Interviewer: The target is the UPF0102 protein GGQ98_001328 from Alphaproteobacteria: MKRQAAERHGRRAERIAALWLKLKGYRILGQRIRTPAGEIDIVARRGRLLAFVEVKARNSDLDASAALEPARLRRVTRAANLVLGRYIAGCDGARIDALVISKGRLPRHFEGVVDGDWA

The starting binder is a nanobody: QVQLVESGGGLVQAGGSLRLSCAASGFIGSGYYMAWFRRAPGKEREFVAAINWDGSIIFYTDSVKGRFTISRDHAKNTVSLQMNSLRPEDTAVYYCATFRIGLGYFYWGQGTRVTVSA

A model of the two together, with the target as the first chain:
């Protein structure tokens, strides 16, 4: 079934993303965290900053601003709100990031892609 | 430009109760949590409880579950922490905080001292 191949492709991209974050000094707190509002790809922290990271895998290079739709950002934010208490200890900041994995290019990490007040 | 002022701290015997309050001035939108943290002598500041805008999401650290209740009053722009069955290990300076996911930092109050005697 084609679902197995797509899932393995997404898992590879998430492994690359986690490694990239570790190289940038993040500690990975969780991966593929399931919530009633959806799945969070990576939960990580750097020092006292908590980051909820959405991973996007692309076959061709595209603008990262085009890689995450507003509806997807809302779902990730809702999911993050549901699990915040699990990860907030020891942190004094929290944000939503995007990490784009493209063939033939280094990962592109976009910090703080959600910066408005929305419910 | 958010300012937070805590009140209600004091001395209480073990098993007793205290109610902390935190008044917020400035804009706090629907994406913001109000929260309590505490710092015990010789320890780092630790999370206690948080409540979102409409109260639909509430978190407590494990050591206070069933004893502490966080609540929010939008009309007064305040958050409260009802602390029951207090223990000596609850002794700390309690800090009010507000934040939203995406902001990248927290706003903090000055703190109010709670002392629980044996």
């Amino acid at each position: 079934m084609k679902r197995q191949a797509a899932e393995r492709h997404g898992r590879r991209a998430e492994r690359i993303a986690a490694l990239w974050l570790k190289l940038k000094g993040y500690r990975i707190l969780g991966q593929r965290i399931r919530t009633p509002a959806g799945e969070i790809d990576i939960v990580a922290r750097r020092g006292r900053l908590l980051a909820f990271v959405e991973v996007k895998a692309r076959n061709s290079d595209l603008d990262a601003s085009a890689a995450l739709e507003p509806a997807r950002l809302r779902r990730v934010t809702r999911a993050a709100n549901l699990v915040l208490g699990r990860y907030i200890a020891g942190c004094d900041g929290a944000r939503i990031d995007a990490l784009v994995i493209s063939k033939g290019r280094l990962p592109r990490h976009f910090e703080g892609v959600v910066d408005g007040d929305w419910a | 430009q958010v300012q937070l002022v805590e009140s209600g701290g004091g001395l209480v015997q073990a098993g007793g109760s205290l109610r902390l309050s935190c008044a917020a001035s400035g804009f706090i939108g629907s994406g913001y949590y109000m929260a309590w943290f505490r710092r015990a002598p010789g320890k780092e500041r630790e999370f206690v409880a948080a409540i979102n805008w409409d109260g639909s999401i509430i978190f407590y650290t494990d050591s206070v579950k069933g004893r502490f209740t966080i609540s929010r009053d939008h009309a007064k722009n305040t958050v409260s922490l009802q602390m029951n069955s207090l223990r000596p290990e609850d002794t700390a300076v309690y800090y009010c905080a507000t934040f939203r996911i995406g902001l990248g930092y927290f706003y903090w109050g000055q703190g109010t001292r709670v002392t629980v005697s044996a």

Where do they meet?

Designer: The site spans a target helix carrying N81 and L84, a strand from G93 to I96, and a loop around D115. The binder's CDR3 hydrogen-bonds to the backbone of target D92 and A94, while its I101 nestles among target F52, A80, N81, L84 and I96. Numbering is sequential along each chain, with no antibody scheme. Every structure and outcome here is computed, and none is measured.

Interviewer: What does the binder mutation G102T do?

Designer: Predicted affinity decreases sharply. The glycine makes a backbone hydrogen bond with target A94, and with threonine the binder has no reliable placement. A side chain that branches so near the backbone may fit poorly against this strand.

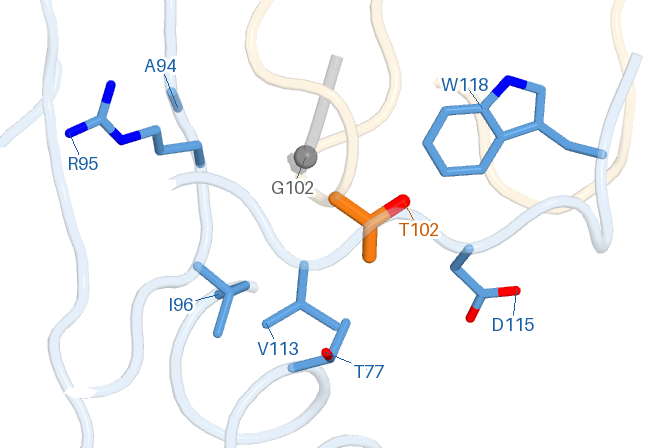
G102T near target A94, R95 and I96, with the old side chain gray, the new one orange and target residues blue. Each close-up shows one of several predicted models, with close polar atoms joined by dashes; the discussion ignores those that don't recur across predictions.

Interviewer: And F27Y, in CDR1?

Designer: It ranks about the same, so the start remains the running best. Phenylalanine has no lasting contact, and tyrosine only grazes target D117.

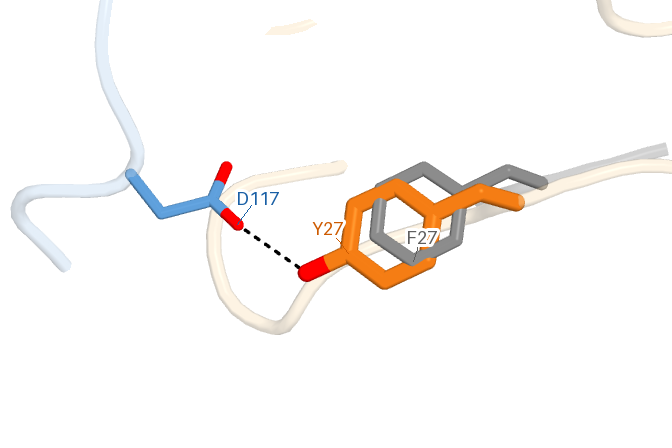
F27Y beside target D117.

Interviewer: What about S30I with R100S?

Designer: That mutant ranks worse. Binder S30 has no steady partner, but R100 rests against target D115 and hydrogen-bonds to its backbone. The mutant's pose is uncertain. Losing the arginine's contacts could contribute, though the two effects can't be separated.

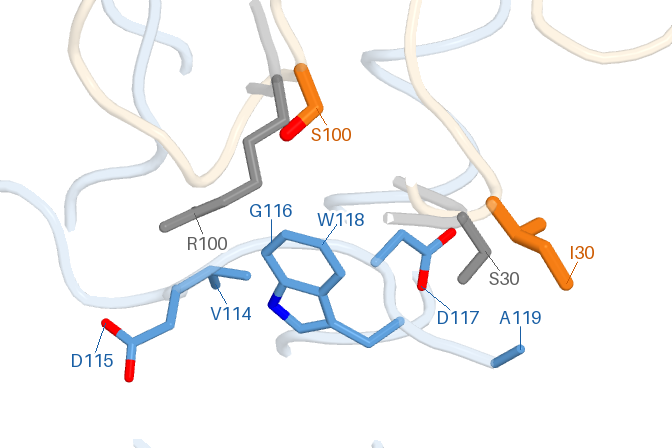
R100S and S30I by the target stretch from V114 to A119.

Interviewer: Suppose R100G comes with G102D.

Designer: It ranks far worse, and no convincing complex emerges. Glycine removes the side chain that reaches target D115, while aspartate puts a charge where the binder pairs with target A94. That charge may be unwelcome near an acidic loop.

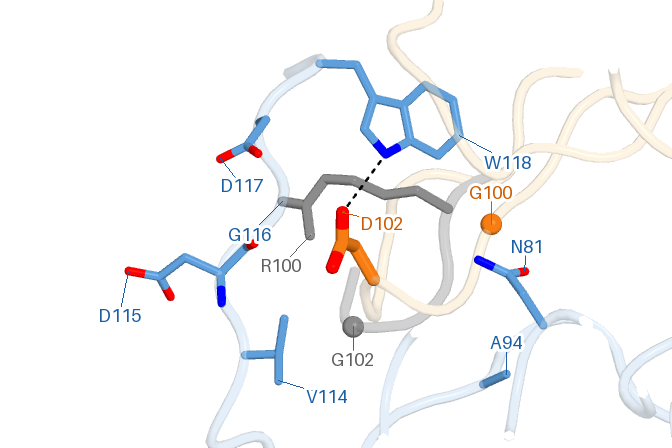
G102D and R100G with target A94, D115 and D117.

Interviewer: How do I101T and F106N fare together?

Designer: There is a large decrease in predicted affinity. Binder I101 fills a mostly hydrophobic patch, and F106 lies against target I88, D92 and G93. Both become smaller and polar, and the pose can no longer be trusted. Lost nonpolar packing is a likely cause.

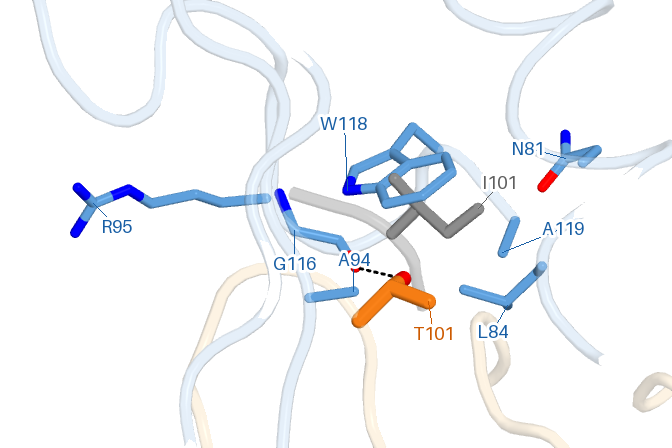
I101T among target N81, L84, A94 and R95.

Interviewer: What happens with F27R and L103R?

Designer: Predicted affinity increases, and both mutations enter the running best. Binder position 27 still has no steady contact. At 103, leucine only brushes target A94, whereas arginine lies against target D115 and forms a salt bridge with it. Binder R100 gives up its packing there but keeps its hydrogen bond. A long, positive side chain plausibly suits this acidic loop.

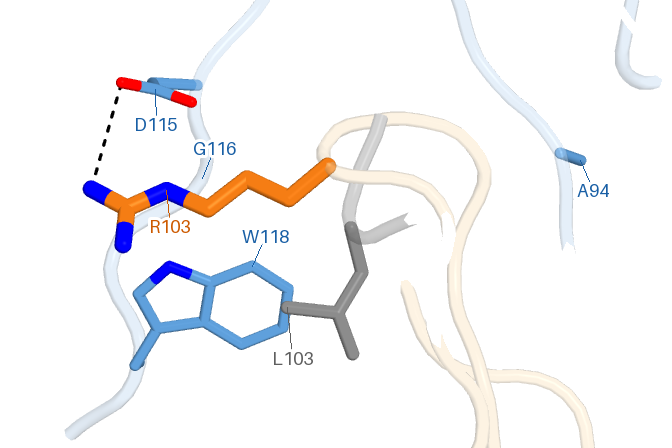
L103R with target A94, D115 and W118.

Interviewer: From there, what of F59W, R100G and Y105H?

Designer: The mutant ranks worse. Binder F59 covers target L82, L84 and G85, but tryptophan shifts to G85 and R86, leaving both leucines. Glycine at 100 loses the hydrogen bond to target D115, and histidine at 105 loses a faint touch on target D92. Binder G104 also loses its backbone bond to target A94. Any of these could matter.

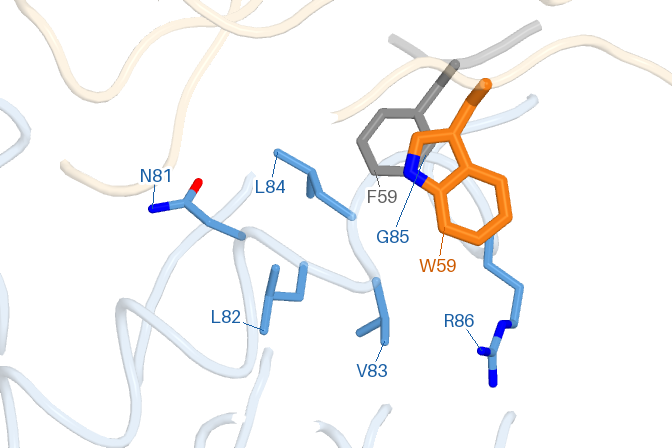
F59W beside target L82, L84, G85 and R86.

Interviewer: And two serines, G102S and G104S?

Designer: Predicted affinity decreases steeply. Both glycines bond to the backbone of target A94, and the double mutant has no dependable pose. Adding both side chains may crowd the loop or alter its turn, but that says little about either alone.

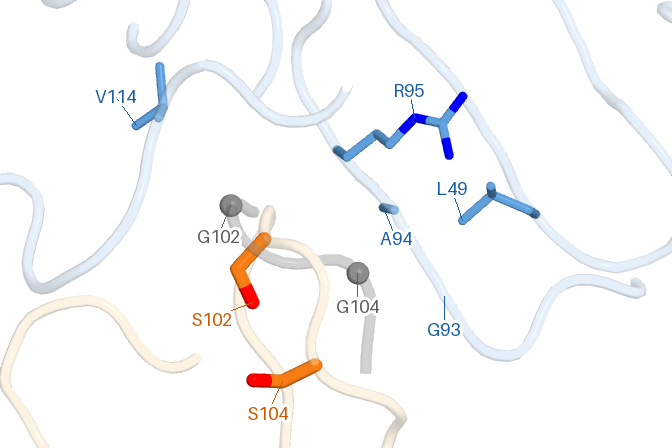
G102S and G104S near target G93, A94, R95 and V114.

Interviewer: What about N52F, I57L and G102S?

Designer: This one ranks better and becomes the running best. In CDR2, binder N52 has no steady contact, while phenylalanine leans on target N81. Leucine at 57 settles against target N81 and L82, which isoleucine only skims, although binder F59 lets go of L82. Serine at 102 keeps the backbone bond to target A94 and adds contact with target V114. So serine can fit here, with G104 intact, though no single mutation can take the credit.

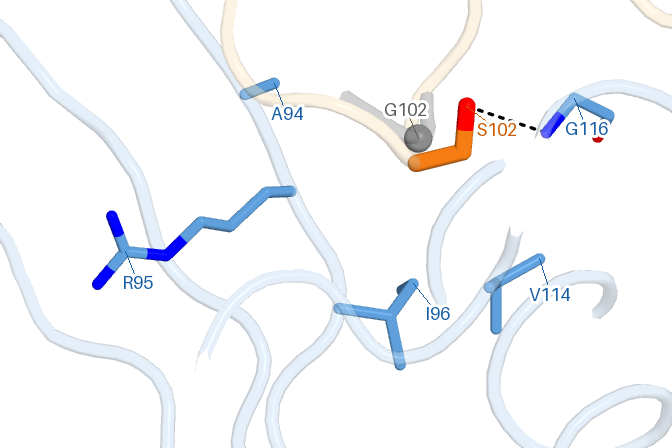
G102S with target A94, I96 and V114.

Interviewer: What does the reversal R27F do?

Designer: Predicted affinity is essentially unchanged, and the running best keeps R27. Neither residue holds a contact with the target. That suggests L103R accounts for the earlier gain from the two arginines.

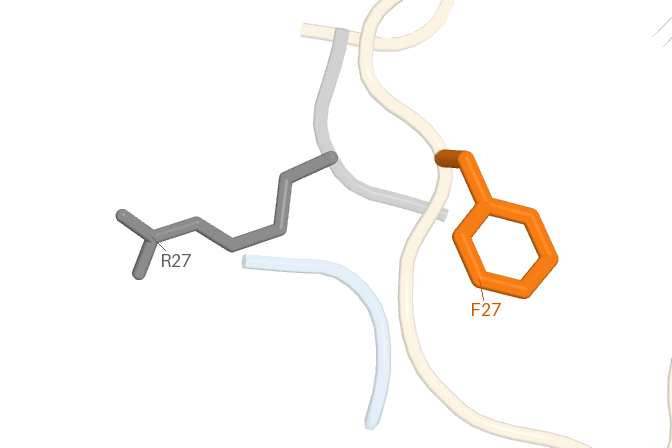
R27F, with no target residue close enough to draw.

Interviewer: How about S30R, R100N and I101Q?

Designer: That ranks far worse, with no clear binding arrangement. In the running best, binder S30 grazes target D117 and R100 meets target G116, while I101 spans the patch between helix and strand. I suspect a polar amide suits that patch poorly, but the other mutations may share the blame.

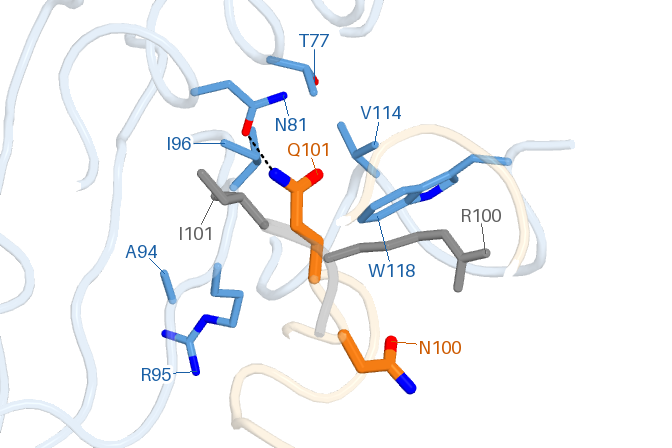
I101Q and R100N with target N81, A94, I96 and W118.

Interviewer: And Y33W on its own?

Designer: Predicted affinity increases, so W33 joins the running best. This CDR1 tyrosine lies against target N81 and L84, hydrogen-bonding to both the side chain and backbone of N81. Tryptophan keeps all of that except the bond to the backbone. The contacts alone don't explain the gain, though the broader ring may cover the helix better.

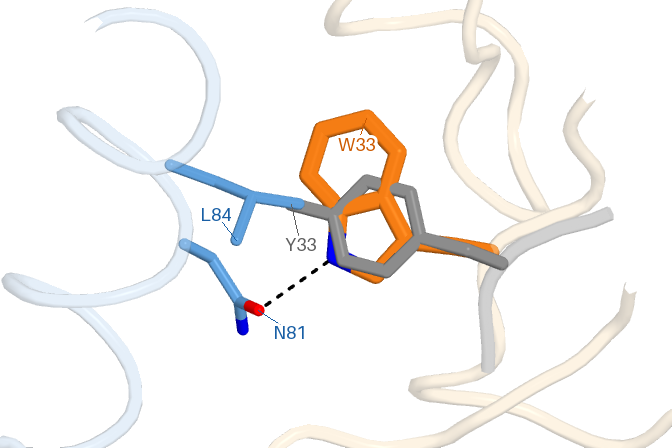
Y33W against target N81 and L84.

Interviewer: What comes of R27Q, L57I and F99T?

Designer: The mutant ranks much worse. Binder position 27 stays out of contact, and 57 still meets target N81 and L82. But F99 rests on target L84, and threonine loses that contact. Elsewhere, binder F59 gains target V83, while binder F106 loses target A94. The missing ring over L84 is my leading suspect, although its effect isn't isolated.

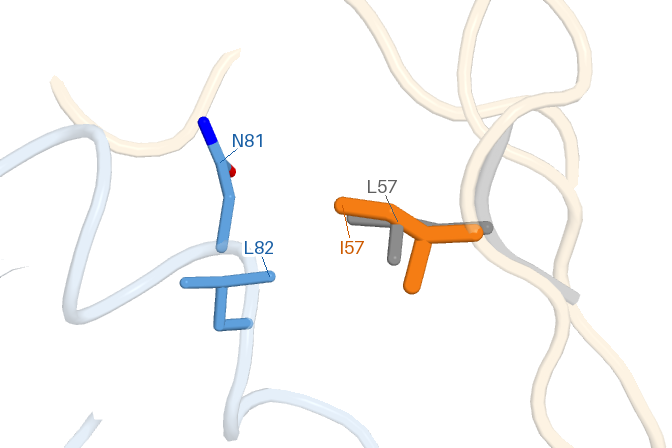
L57I beside target N81 and L82.

Interviewer: Take I101R with R103H.

Designer: Predicted affinity decreases greatly, and the binder's placement becomes unreliable. Arginine at 101 would bring a charge into the hydrophobic patch that isoleucine occupies. Binder R103 forms its salt bridge with target D117 in the running best, and a shorter, mostly neutral histidine is unlikely to replace it.

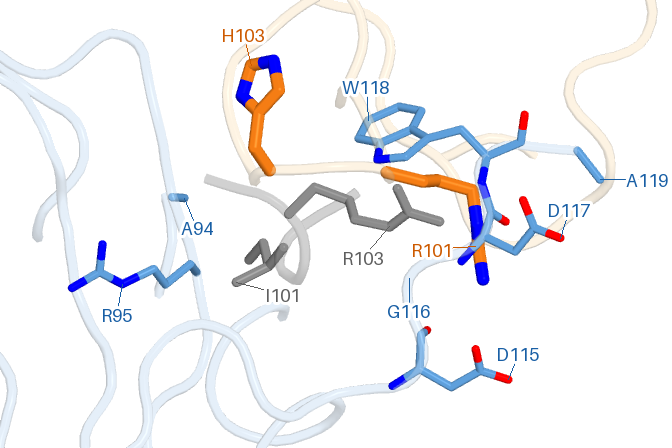
I101R and R103H, laid onto the earlier design's pose, near target A94, R95, D115 and D117.

Interviewer: What about binder F52K, R103S and G104T?

Designer: It ranks worse. Lysine at 52 still touches target N81, but serine at 103 loses the salt bridge to target D117 and only brushes A94. Threonine at 104 keeps the backbone bond to target A94 and adds contact with R95. Binder I101 trades its packing on target A94 and R95 for a backbone bond with R95. The lost charge pair may outweigh those additions.

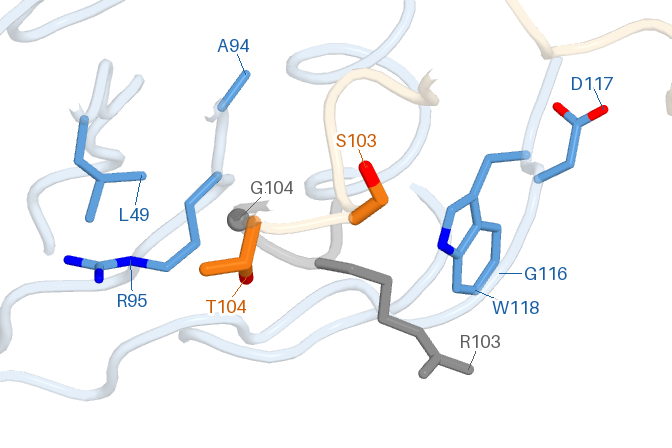
G104T and R103S with target A94, R95 and D117.

Interviewer: And W33Q, F99E and G104Y?

Designer: That mutant ranks far worse and lacks a credible pose. Binder W33 and F99 both cover target L84, and polar replacements would probably cover it poorly. Tyrosine also adds bulk where binder G104 bonds to target A94. Their separate effects are unknown.

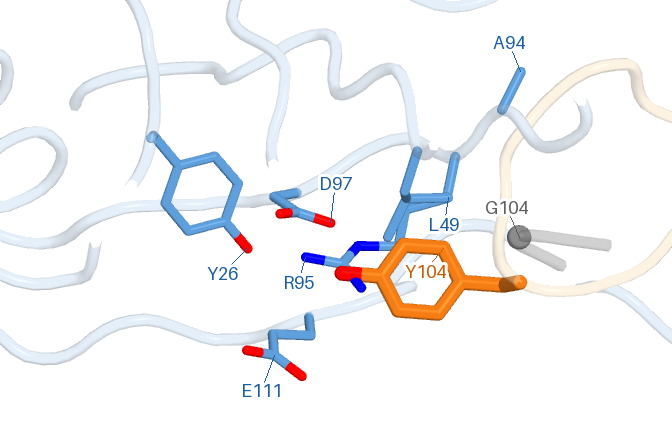
G104Y, laid onto the earlier design's pose, near target L49, A94 and R95.

Interviewer: Which design is best overall?

Designer: The one carrying F27R, Y33W, N52F, I57L, G102S and L103R. It ranks far better than the start, and its interface is predicted with confidence.

Its sequence is: QVQLVESGGGLVQAGGSLRLSCAASGRIGSGYWMAWFRRAPGKEREFVAAIFWDGSLIFYTDSVKGRFTISRDHAKNTVSLQMNSLRPEDTAVYYCATFRISRGYFYWGQGTRVTVSA

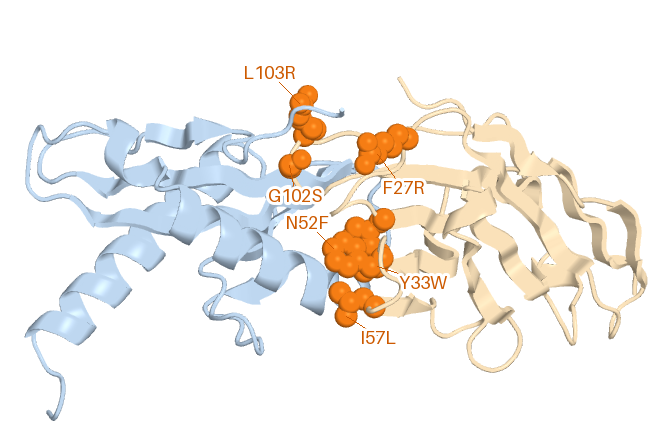
The whole final complex, with the target pale blue, the binder pale orange and side chains that differ from the start as orange spheres.

Interviewer: So what does this target want from a binder?

Designer: The predictions favor aromatic and aliphatic cover over the target helix from N81 to G85, supplied by binder W33, F52, L57, F59 and F99. Of these, only tryptophan at 33 has a gain shown on its own. They also favor hydrophobic isoleucine at binder 101, between helix and strand, and keeping the F106 ring against target D92 to A94.

For backbone pairing with target A94, the favored arrangement is small residues, serine at binder 102 and glycine at 104. Between them, arginine at 103 offers a positive charge to the target's acidic loop at D115 or D117. Binder position 27 seems to matter little.

The clearest thing to avoid is threonine at binder 102. With less certainty, because the mutations come in groups, the predictions also disfavor polar or charged residues at 99 and 101, aspartate at 102, replacing G104, and giving up the arginines at 100 and 103.